# SrrA Minibinder Study Guide: Reading an Interface One Mutant at a Time

The target is the transcriptional regulator SrrA from Staphylococcus, possibly one domain of it.

Target sequence: MTPKEYELLIYLAKTPNKVFDREQLLKEVWHYEFYGDLRTVDTHVKRLREKLNRVSSEAAHMIQTVWGVGYKFEVKSNDEPAK

Starting binder, a 64-residue minibinder: SSSSETRGQKLYKAFVEVLEADKEEIKEELIKEGGLDEETAEKIVDKYFKEAVKVAKKIAKAAQ

This is the structural model for those sequences.
Amino acid sequence: MTPKEYELLIYLAKTPNKVFDREQLLKEVWHYEFYGDLRTVDTHVKRLREKLNRVSSEAAHMIQTVWGVGYKFEVKSNDEPAK
Amino acid sequence: SSSSETRGQKLYKAFVEVLEADKEEIKEELIKEGGLDEETAEKIVDKYFKEAVKVAKKIAKAAQ
């Protein structure tokens, strides 16, 4: 895991269930203010999921793609079914 | 789903295991990209690990 993959994981996980769009993630994790490559986020999420999946597929699935919007770290209680 | 572990416990383990498995890679990248000596890089990796544990405990509690 690279430092940026680690930072992305912690950024998402510390605010569970909140959706962050790719522009916000570039700004907050990579510190890009303008014109960053949004694919940087997608690539890092893919790599992060792959690494989590090696140890727990359930943990990897907690990183959720919200299509058309961005990404979140989803933590569900037993009372709340998946969306 | 696991009979012995909650979703939170599995997440805790995943955070810790991923960082531990890649600990040397993270250290090497800090030296290479950050220009840090090995001792400083090790301290930063230890700090990352402690932070990951805190976040993992928070998530495990929330997932119960």
């Amino acid at each position: 895991m690279t430092p940026k993959e680690y930072e992305l994981l912690i950024y998402l996980a510390k605010t569970p269930n909140k959706v962050f769009d790719r522009e916000q993630l570039l700004k907050e994790v990579w510190h890009y203010e303008f014109y960053g490559d949004l694919r940087t986020v997608d690539t890092h999420v893919k790599r992060l999921r792959e690494k989590l999946n090696r140890v727990s597929s359930e943990a990897a699935h907690m990183i959720q793609t919200v299509w058309g919007v961005g990404y979140k770290f989803e933590v569900k209680s037993n009372d709340e079914p998946a969306k | 789903s696991s009979s012995s572990e909650t979703r939170g416990q599995k997440l805790y383990k995943a955070f810790v295991e991923v960082l531990e498995a890649d600990k040397e890679e993270i250290k090497e990248e800090l030296i290479k990209e950050g220009g840090l000596d090995e001792e400083t890089a090790e301290k930063i990796v230890d700090k990352y690990f402690k932070e990951a544990v805190k976040v993992a405990k928070k998530i495990a509690k929330a997932a119960q």

Every structure and every binding outcome below was computed by a structure prediction model; none was measured.

## Mutant 1: Val18Phe + Ala62Ile

Q: In the starting design, Val18 on the binder's first helix rests against the target's Met1, Lys51, Leu52 and Val55. Ala62, near the end of the second helix, only grazes the target's Val75. Would Val18Phe + Ala62Ile tighten or loosen the grip on the target?

A: Tighten it, by prediction, and this mutant becomes the working design. Phe18 keeps all of valine's contacts and adds the target's Leu9, while Ile62 now rests on Pro16 and Val75. Larger nonpolar side chains probably cover more of these greasy patches. The two replacements came together, so neither can be credited alone.

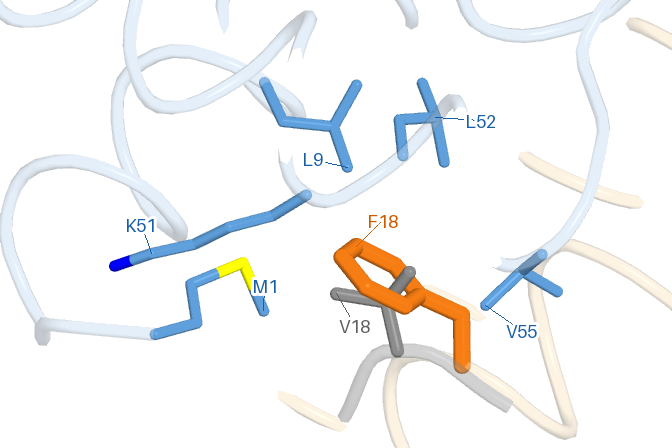
Close-up of Val18Phe, with the old side chain in gray, the new one in orange and the target's Met1, Leu9, Lys51, Leu52 and Val55 in blue. Each close-up shows one of several predicted models, with close polar atoms joined by dashes; a bond that most other predictions lack is treated as absent in the text.

## Mutant 2: Phe18His + Glu29Gln

Q: Phe18 now sits among the target's Met1, Leu9, Lys51, Leu52 and Val55. Glu29, further along the same helix, touches the target's Pro3. Is the Phe18His + Glu29Gln variant a stronger binder than the working design?

A: No, it is predicted to be far weaker, and the working design stays as it was. The model cannot settle on a placement for this mutant, so there are no new contacts to read. Histidine is more polar than phenylalanine and may suit a largely nonpolar patch poorly, but the change at Glu29 came with it and the blame cannot be divided.

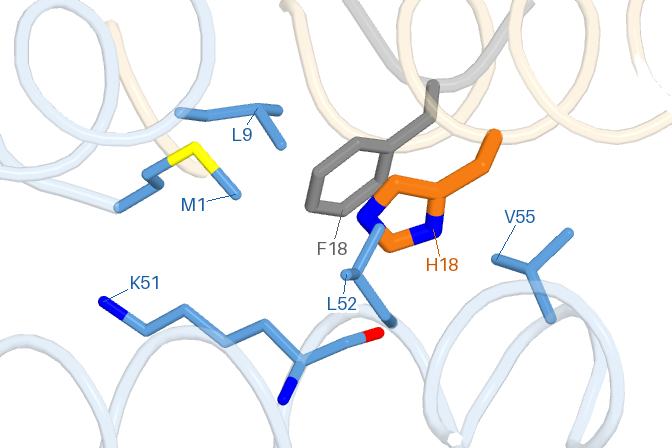
Close-up of Phe18His, with the target's Met1, Leu9, Lys51, Leu52 and Val55.

## Mutant 3: Arg7His + Ile62Tyr

Q: Arg7, near the start of the binder's first helix, forms a salt bridge with the target's Glu58 and a hydrogen bond to the backbone of the target's Lys76. Ile62 rests on the target's Pro16 and Val75. Assess whether the Arg7His + Ile62Tyr variant is likely to gain or lose affinity for the target.

A: Likely to lose affinity, and by a wide margin in the prediction; the working design is kept. No reliable bound arrangement emerges, so the contacts cannot say why. Histidine is shorter than arginine and often uncharged, which could weaken the pairing with Glu58, yet the bulkier Tyr62 may be equally to blame.

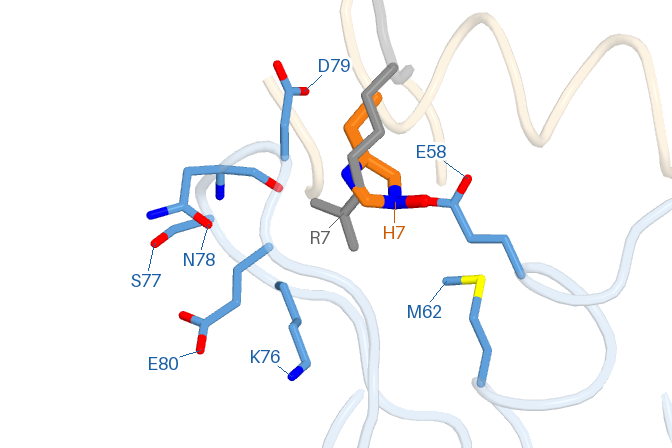
Close-up of Arg7His, with the target's Glu58, Met62, Lys76, Ser77, Asn78, Asp79 and Glu80.

## Mutant 4: Arg7Lys + Glu51Leu

Q: Here Arg7, with the same salt bridge to Glu58 and hydrogen bond to the backbone of Lys76, gives way to another positively charged residue. Glu51, on the second helix, touches the target's Ile10 and becomes leucine. Does Arg7Lys + Glu51Leu cost us anything in binding to the target?

A: Yes, binding is lost, and the predicted drop is large. The working design carries on unchanged. Once more the model gives no trustworthy pose. Lysine keeps the positive charge but has fewer groups for hydrogen bonding than arginine, so charge alone may not be enough here. That remains a guess, because Glu51Leu was present too.

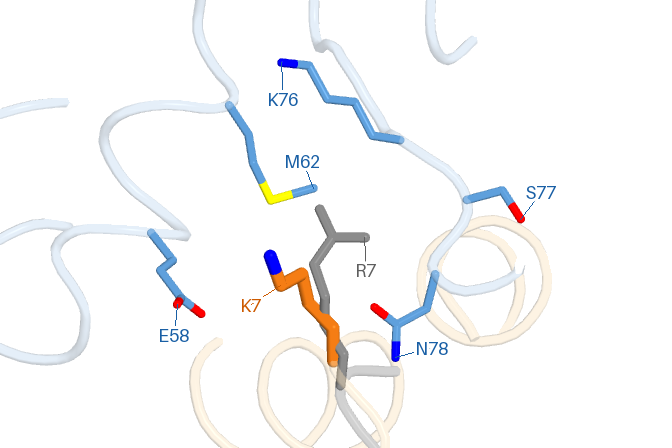
Close-up of Arg7Lys, with the target's Glu58, Met62, Lys76, Ser77 and Asn78.

## Mutant 5: Arg7Asp + Ile62Trp

Q: Now Arg7, still paired with the target's Glu58 and bonded to the backbone of Lys76, has its charge reversed. Ile62, against the target's Pro16 and Val75, becomes a large aromatic. Suppose Arg7Asp + Ile62Trp were present. Would this binder become a poorer binder of the target?

A: Yes, a much poorer one, according to the prediction, so the working design does not change. The binder's position is left unresolved. Aspartate would put a negative charge where arginine met the negative Glu58, which plausibly turns attraction into repulsion. How much Trp62 contributes cannot be separated.

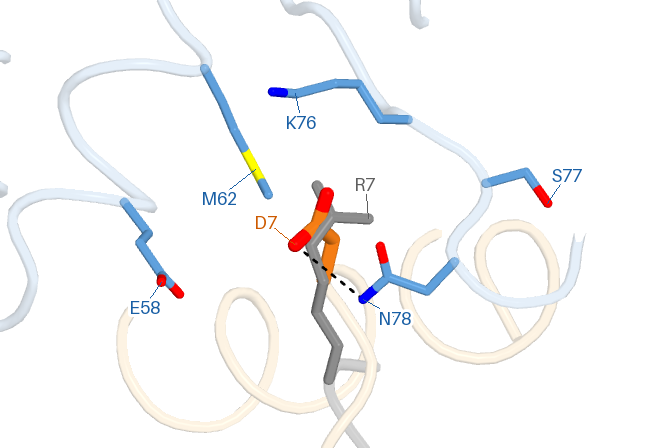
Close-up of Arg7Asp, with the target's Glu58, Met62, Lys76, Ser77 and Asn78.

## Mutant 6: Asp22Asn

Q: Asp22, on the binder's first helix, hydrogen-bonds to the backbone of the target's Met1 and also lies against that residue. Asparagine is nearly the same size but carries no charge. What's Asp22Asn likely to do to binding?

A: Likely enhance it: the mutant is predicted to bind better and becomes the working design. Asn22 makes the same contacts with Met1, hydrogen bond included. The listed contacts therefore do not explain the gain. They show only that the negative charge is not needed to keep this bond.

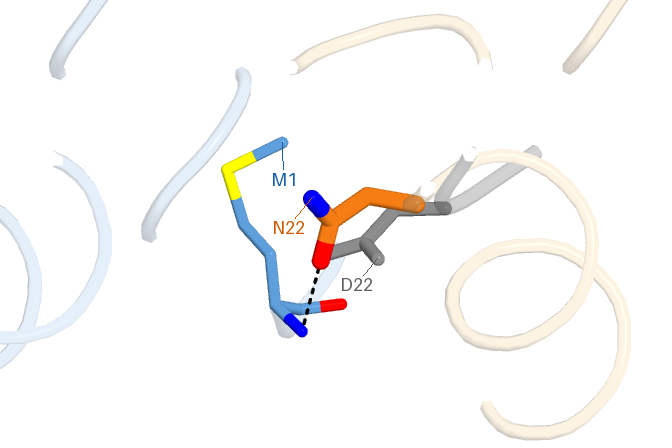
Close-up of Asp22Asn, with the target's Met1.

## Mutant 7: Glu25Asp

Q: Glu25, about one helical turn beyond Asn22, hydrogen-bonds to the backbone of the target's Met1. Aspartate has the same charge on a shorter side chain. Would Glu25Asp tighten or loosen the grip on the target?

A: Neither, likely. Predicted binding is about the same, and the working design is retained. Asp25 only just reaches Met1 and the hydrogen bond disappears, probably because the side chain is shorter. Losing it seems to cost little in this setting.

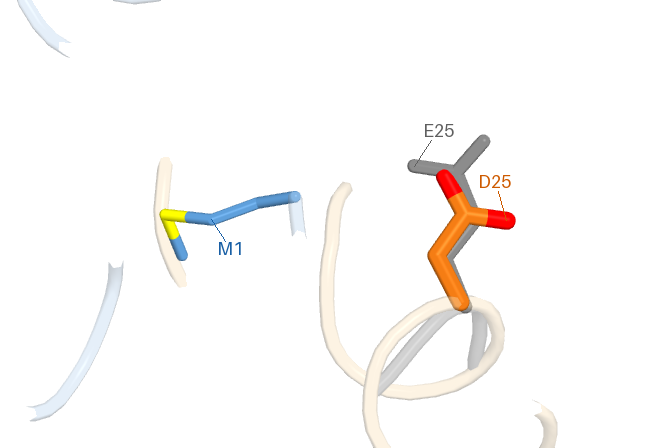
Close-up of Glu25Asp, with the target's Met1.

## Mutant 8: Asn22Ala + Val55Ala

Q: Asn22 hydrogen-bonds to the backbone of the target's Met1 and rests against it. Val55, on the second helix, lies on the target's Ala13 and Lys14. Is the Asn22Ala + Val55Ala variant a stronger binder than the working design?

A: No, it is predicted to be weaker, and the working design stays in place. Ala22 still touches Met1 but has lost the hydrogen bond, as expected of a side chain that cannot form one. Ala55 still meets Ala13 and Lys14, though with a smaller side chain. Either loss could matter, and this mutant does not tell them apart.

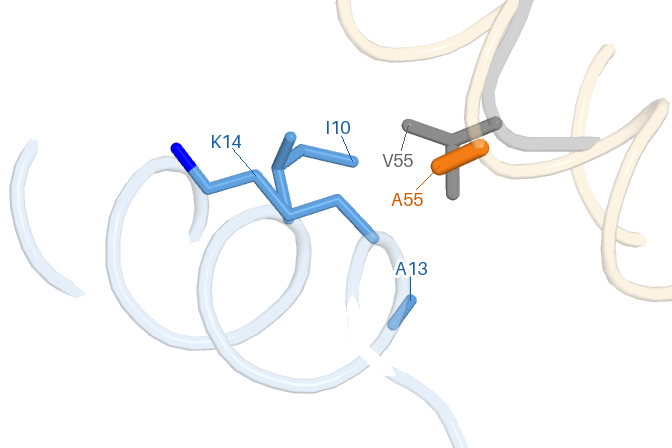
Close-up of Val55Ala, with the target's Ile10, Ala13 and Lys14.

## Mutant 9: Phe18Met

Q: Phe18 is replaced on its own this time. It touches the target's Met1, Leu9, Lys51, Leu52 and Val55, and methionine is also nonpolar but flexible and not aromatic. Assess whether the Phe18Met variant is likely to gain or lose affinity for the target.

A: Likely to lose affinity, so Phe18 remains in the working design. Met18 holds on to Met1, Leu52 and Val55 but lets go of Leu9 and Lys51. Nearby, the binder's Ile26 also loses its touch on Met1. The slimmer side chain probably fills this patch less completely than the phenylalanine ring.

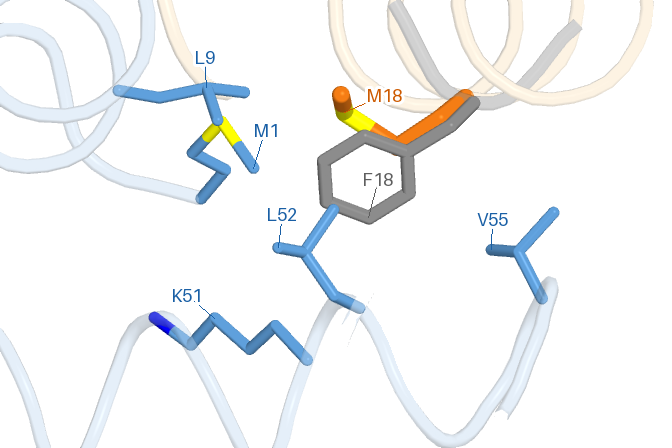
Close-up of Phe18Met, with the target's Met1, Leu9, Lys51, Leu52 and Val55.

## Mutant 10: Ala52Gly

Q: Ala52, on the binder's second helix, lies against the target's Tyr6. Glycine removes the side chain altogether, and it is often unfavorable within helices. Does Ala52Gly cost us anything in binding to the target?

A: No, it gains binding in the prediction, and this mutant becomes the working design. Gly52 trades the side-chain contact for a hydrogen bond from its own backbone to Tyr6. Removing the methyl group may allow a closer approach. Elsewhere, Arg7 picks up a hydrogen bond to the target's Asn78.

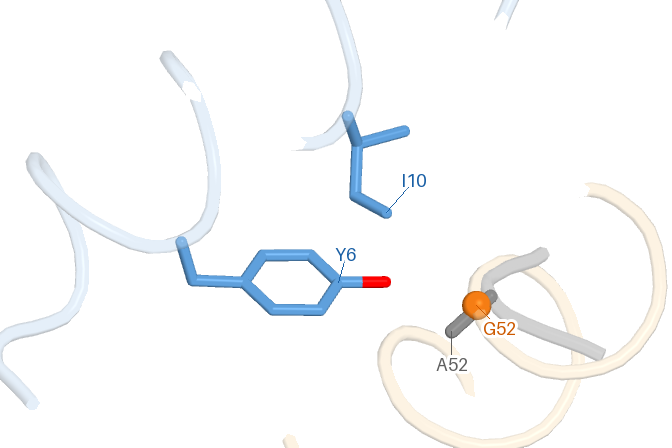
Close-up of Ala52Gly, with the target's Tyr6 and Ile10.

## Mutant 11: Glu25Asp + Ile26Val

Q: Glu25 hydrogen-bonds to the backbone of the target's Met1 and touches it. Its neighbor Ile26 sits against the target's Met1, Pro3 and Tyr6. Suppose Glu25Asp + Ile26Val were present. Would this binder become a poorer binder of the target?

A: Yes, a poorer one, as modelled, and the working design is not replaced. Val26 keeps all three neighbors, but Asp25 barely meets Met1, and the binder's Asn22 loses its hydrogen bond there as well. Weaker anchoring around Met1 may contribute, though the pair alone cannot show which replacement matters more.

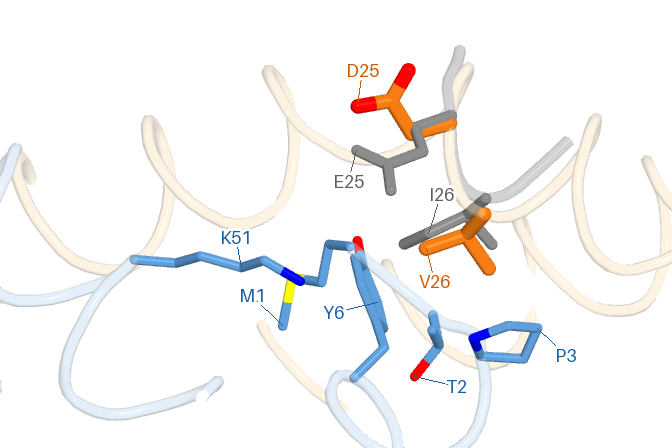
Close-up of Glu25Asp and Ile26Val, with the target's Met1, Thr2, Pro3, Tyr6 and Lys51.

## Mutant 12: Ile26Val

Q: Now Ile26, against the target's Met1, Pro3 and Tyr6, is changed alone. Valine has the same character and one fewer carbon. What's Ile26Val likely to do to binding?

A: Likely diminish it; the working design keeps Ile26. Val26 still touches Pro3 and Tyr6 but not Met1, and the backbone hydrogen bonds from the binder's Tyr48 and Gly52 to Tyr6 vanish. The smaller side chain probably fills the space less well. The replacement is predicted to be harmful even without Glu25Asp.

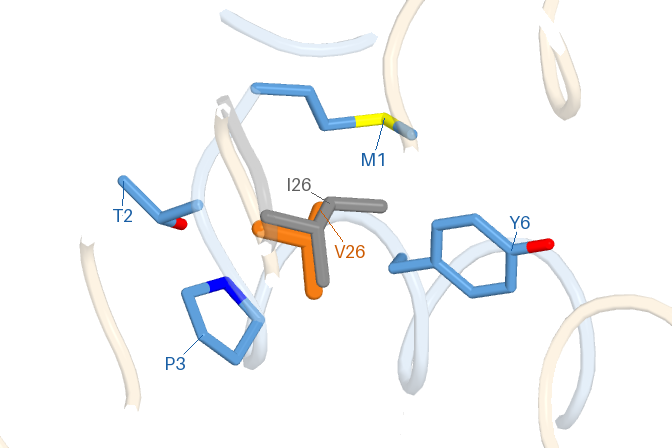
Close-up of Ile26Val, with the target's Met1, Thr2, Pro3 and Tyr6.

## Mutant 13: Glu29Arg

Q: Glu29, toward the far end of the binder's first helix, touches the target's Pro3. Arginine is longer and reverses the charge. Would Glu29Arg tighten or loosen the grip on the target?

A: Neither, likely: predicted binding is about the same, and the working design stands. Arg29 touches Thr2 as well as Pro3, while the binder's Leu11 loses its contact with the target's Ala59. The charge at this position appears to matter little, perhaps because its listed contacts involve no charged partner.

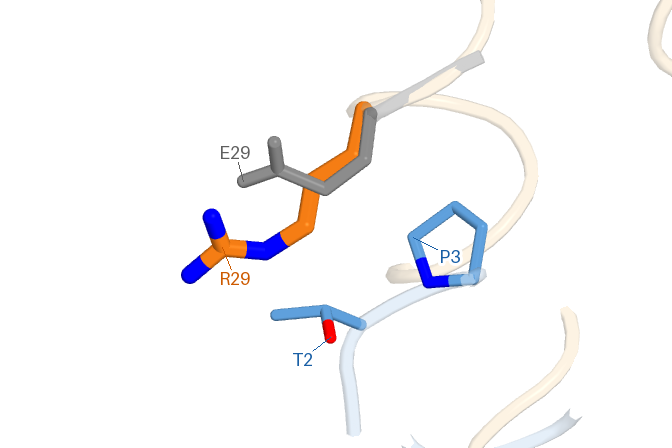
Close-up of Glu29Arg, with the target's Thr2 and Pro3.

## Mutant 14: Phe15Leu

Q: Phe15, on the binder's first helix, rests on the target's Ala59 and Phe73. Leucine is nonpolar too, but smaller and not aromatic. Is the Phe15Leu variant a stronger binder than the working design?

A: No, equivalent, as far as the prediction can tell, and Phe15 is kept. Leu15 only brushes Leu52 and Ala59 and no longer reaches Phe73. The binder's Ile59 gains a contact with the target's Ala13, which may partly make up for the loss.

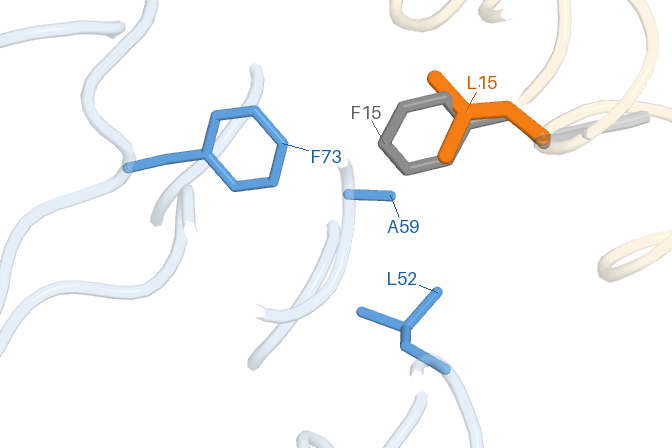
Close-up of Phe15Leu, with the target's Leu52, Ala59 and Phe73.

## Mutant 15: Phe18Gln

Q: Phe18 still covers the target's Met1, Leu9, Lys51, Leu52 and Val55. Glutamine would put a polar, uncharged side chain there. Assess whether the Phe18Gln variant is likely to gain or lose affinity for the target.

A: Likely to lose affinity, with a large predicted drop, so the working design is unchanged. Gln18 touches only Met1. Arg7's hydrogen bond to Asn78 and Gly52's backbone hydrogen bond to Tyr6 are gone too. A polar side chain probably gains little from this mostly nonpolar patch.

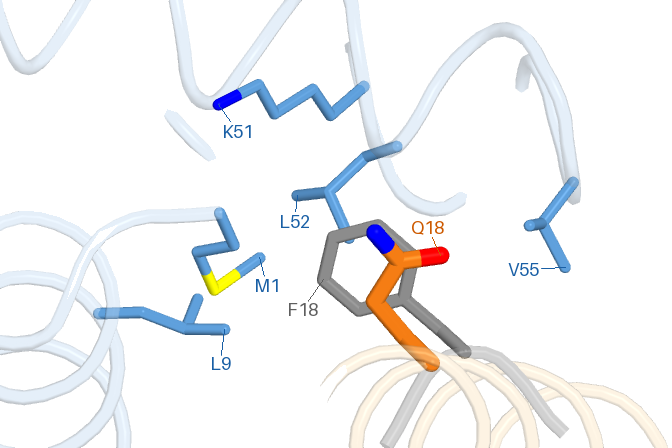
Close-up of Phe18Gln, with the target's Met1, Leu9, Lys51, Leu52 and Val55.

## Mutant 16: Ile59Leu

Q: Ile59, on the binder's second helix, rests on the target's Pro16, Phe73 and Val75. Leucine has the same number of carbons, branched differently. Does Ile59Leu cost us anything in binding to the target?

A: Yes, binding is lost in the prediction, and Ile59 stays. Leu59 reaches Ala13, Pro16 and Phe73 but gives up Val75, and Arg7 loses its salt bridge with Glu58. Since size and polarity hardly change, the shape of the side chain is the likelier cause.

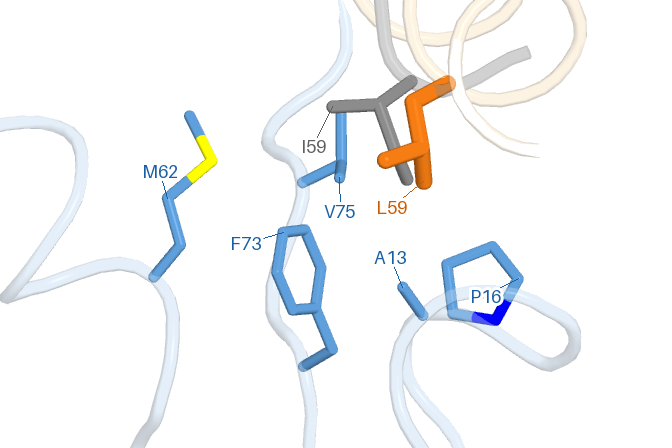
Close-up of Ile59Leu, with the target's Ala13, Pro16, Met62, Phe73 and Val75.

## The best design

The best design overall is the mutant that introduced Ala52Gly. It carries Val18Phe, Asp22Asn, Ala52Gly and Ala62Ile, and is predicted to bind far better than the starting design.

Final binder sequence: SSSSETRGQKLYKAFVEFLEANKEEIKEELIKEGGLDEETAEKIVDKYFKEGVKVAKKIAKIAQ

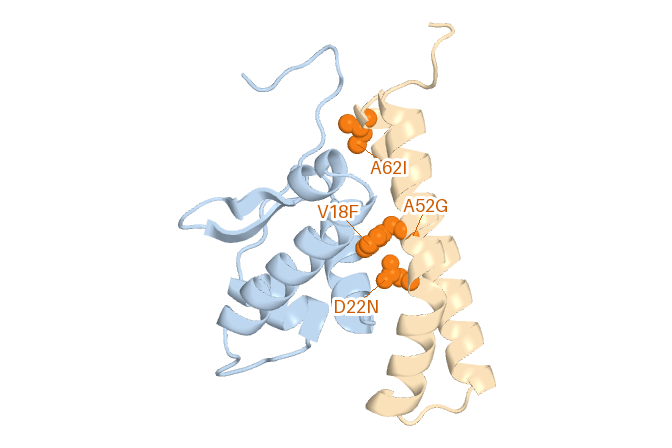
The whole final complex, with the target in pale blue, the binder in pale orange and the side chains that differ from the start as orange spheres.

## What this target wants from a binder

The predictions favor a large aromatic at position 18, facing the target's Met1, Leu9, Lys51, Leu52 and Val55. Methionine is worse there and glutamine far worse; histidine also fails, though alongside another replacement.

They favor isoleucine at 26, against Met1, Pro3 and Tyr6, and at 59, against Pro16, Phe73 and Val75. Even close relatives lose ground at both. At 52, glycine beside Tyr6 is preferred to alanine.

Near the target's Met1, asparagine at 22 is favored over aspartate. Alanine there is doubtful, having been tried only together with Val55Ala. Arginine at 7, facing Glu58 and Lys76, looks worth keeping, but every replacement there came with a second change, so its importance is suspected rather than isolated. The same doubt covers tyrosine and tryptophan at 62.

Some positions look more forgiving: Glu25Asp, Glu29Arg and Phe15Leu each leave predicted binding about level when made alone. What to avoid most is a polar side chain at position 18, and trimming nonpolar side chains that already fit.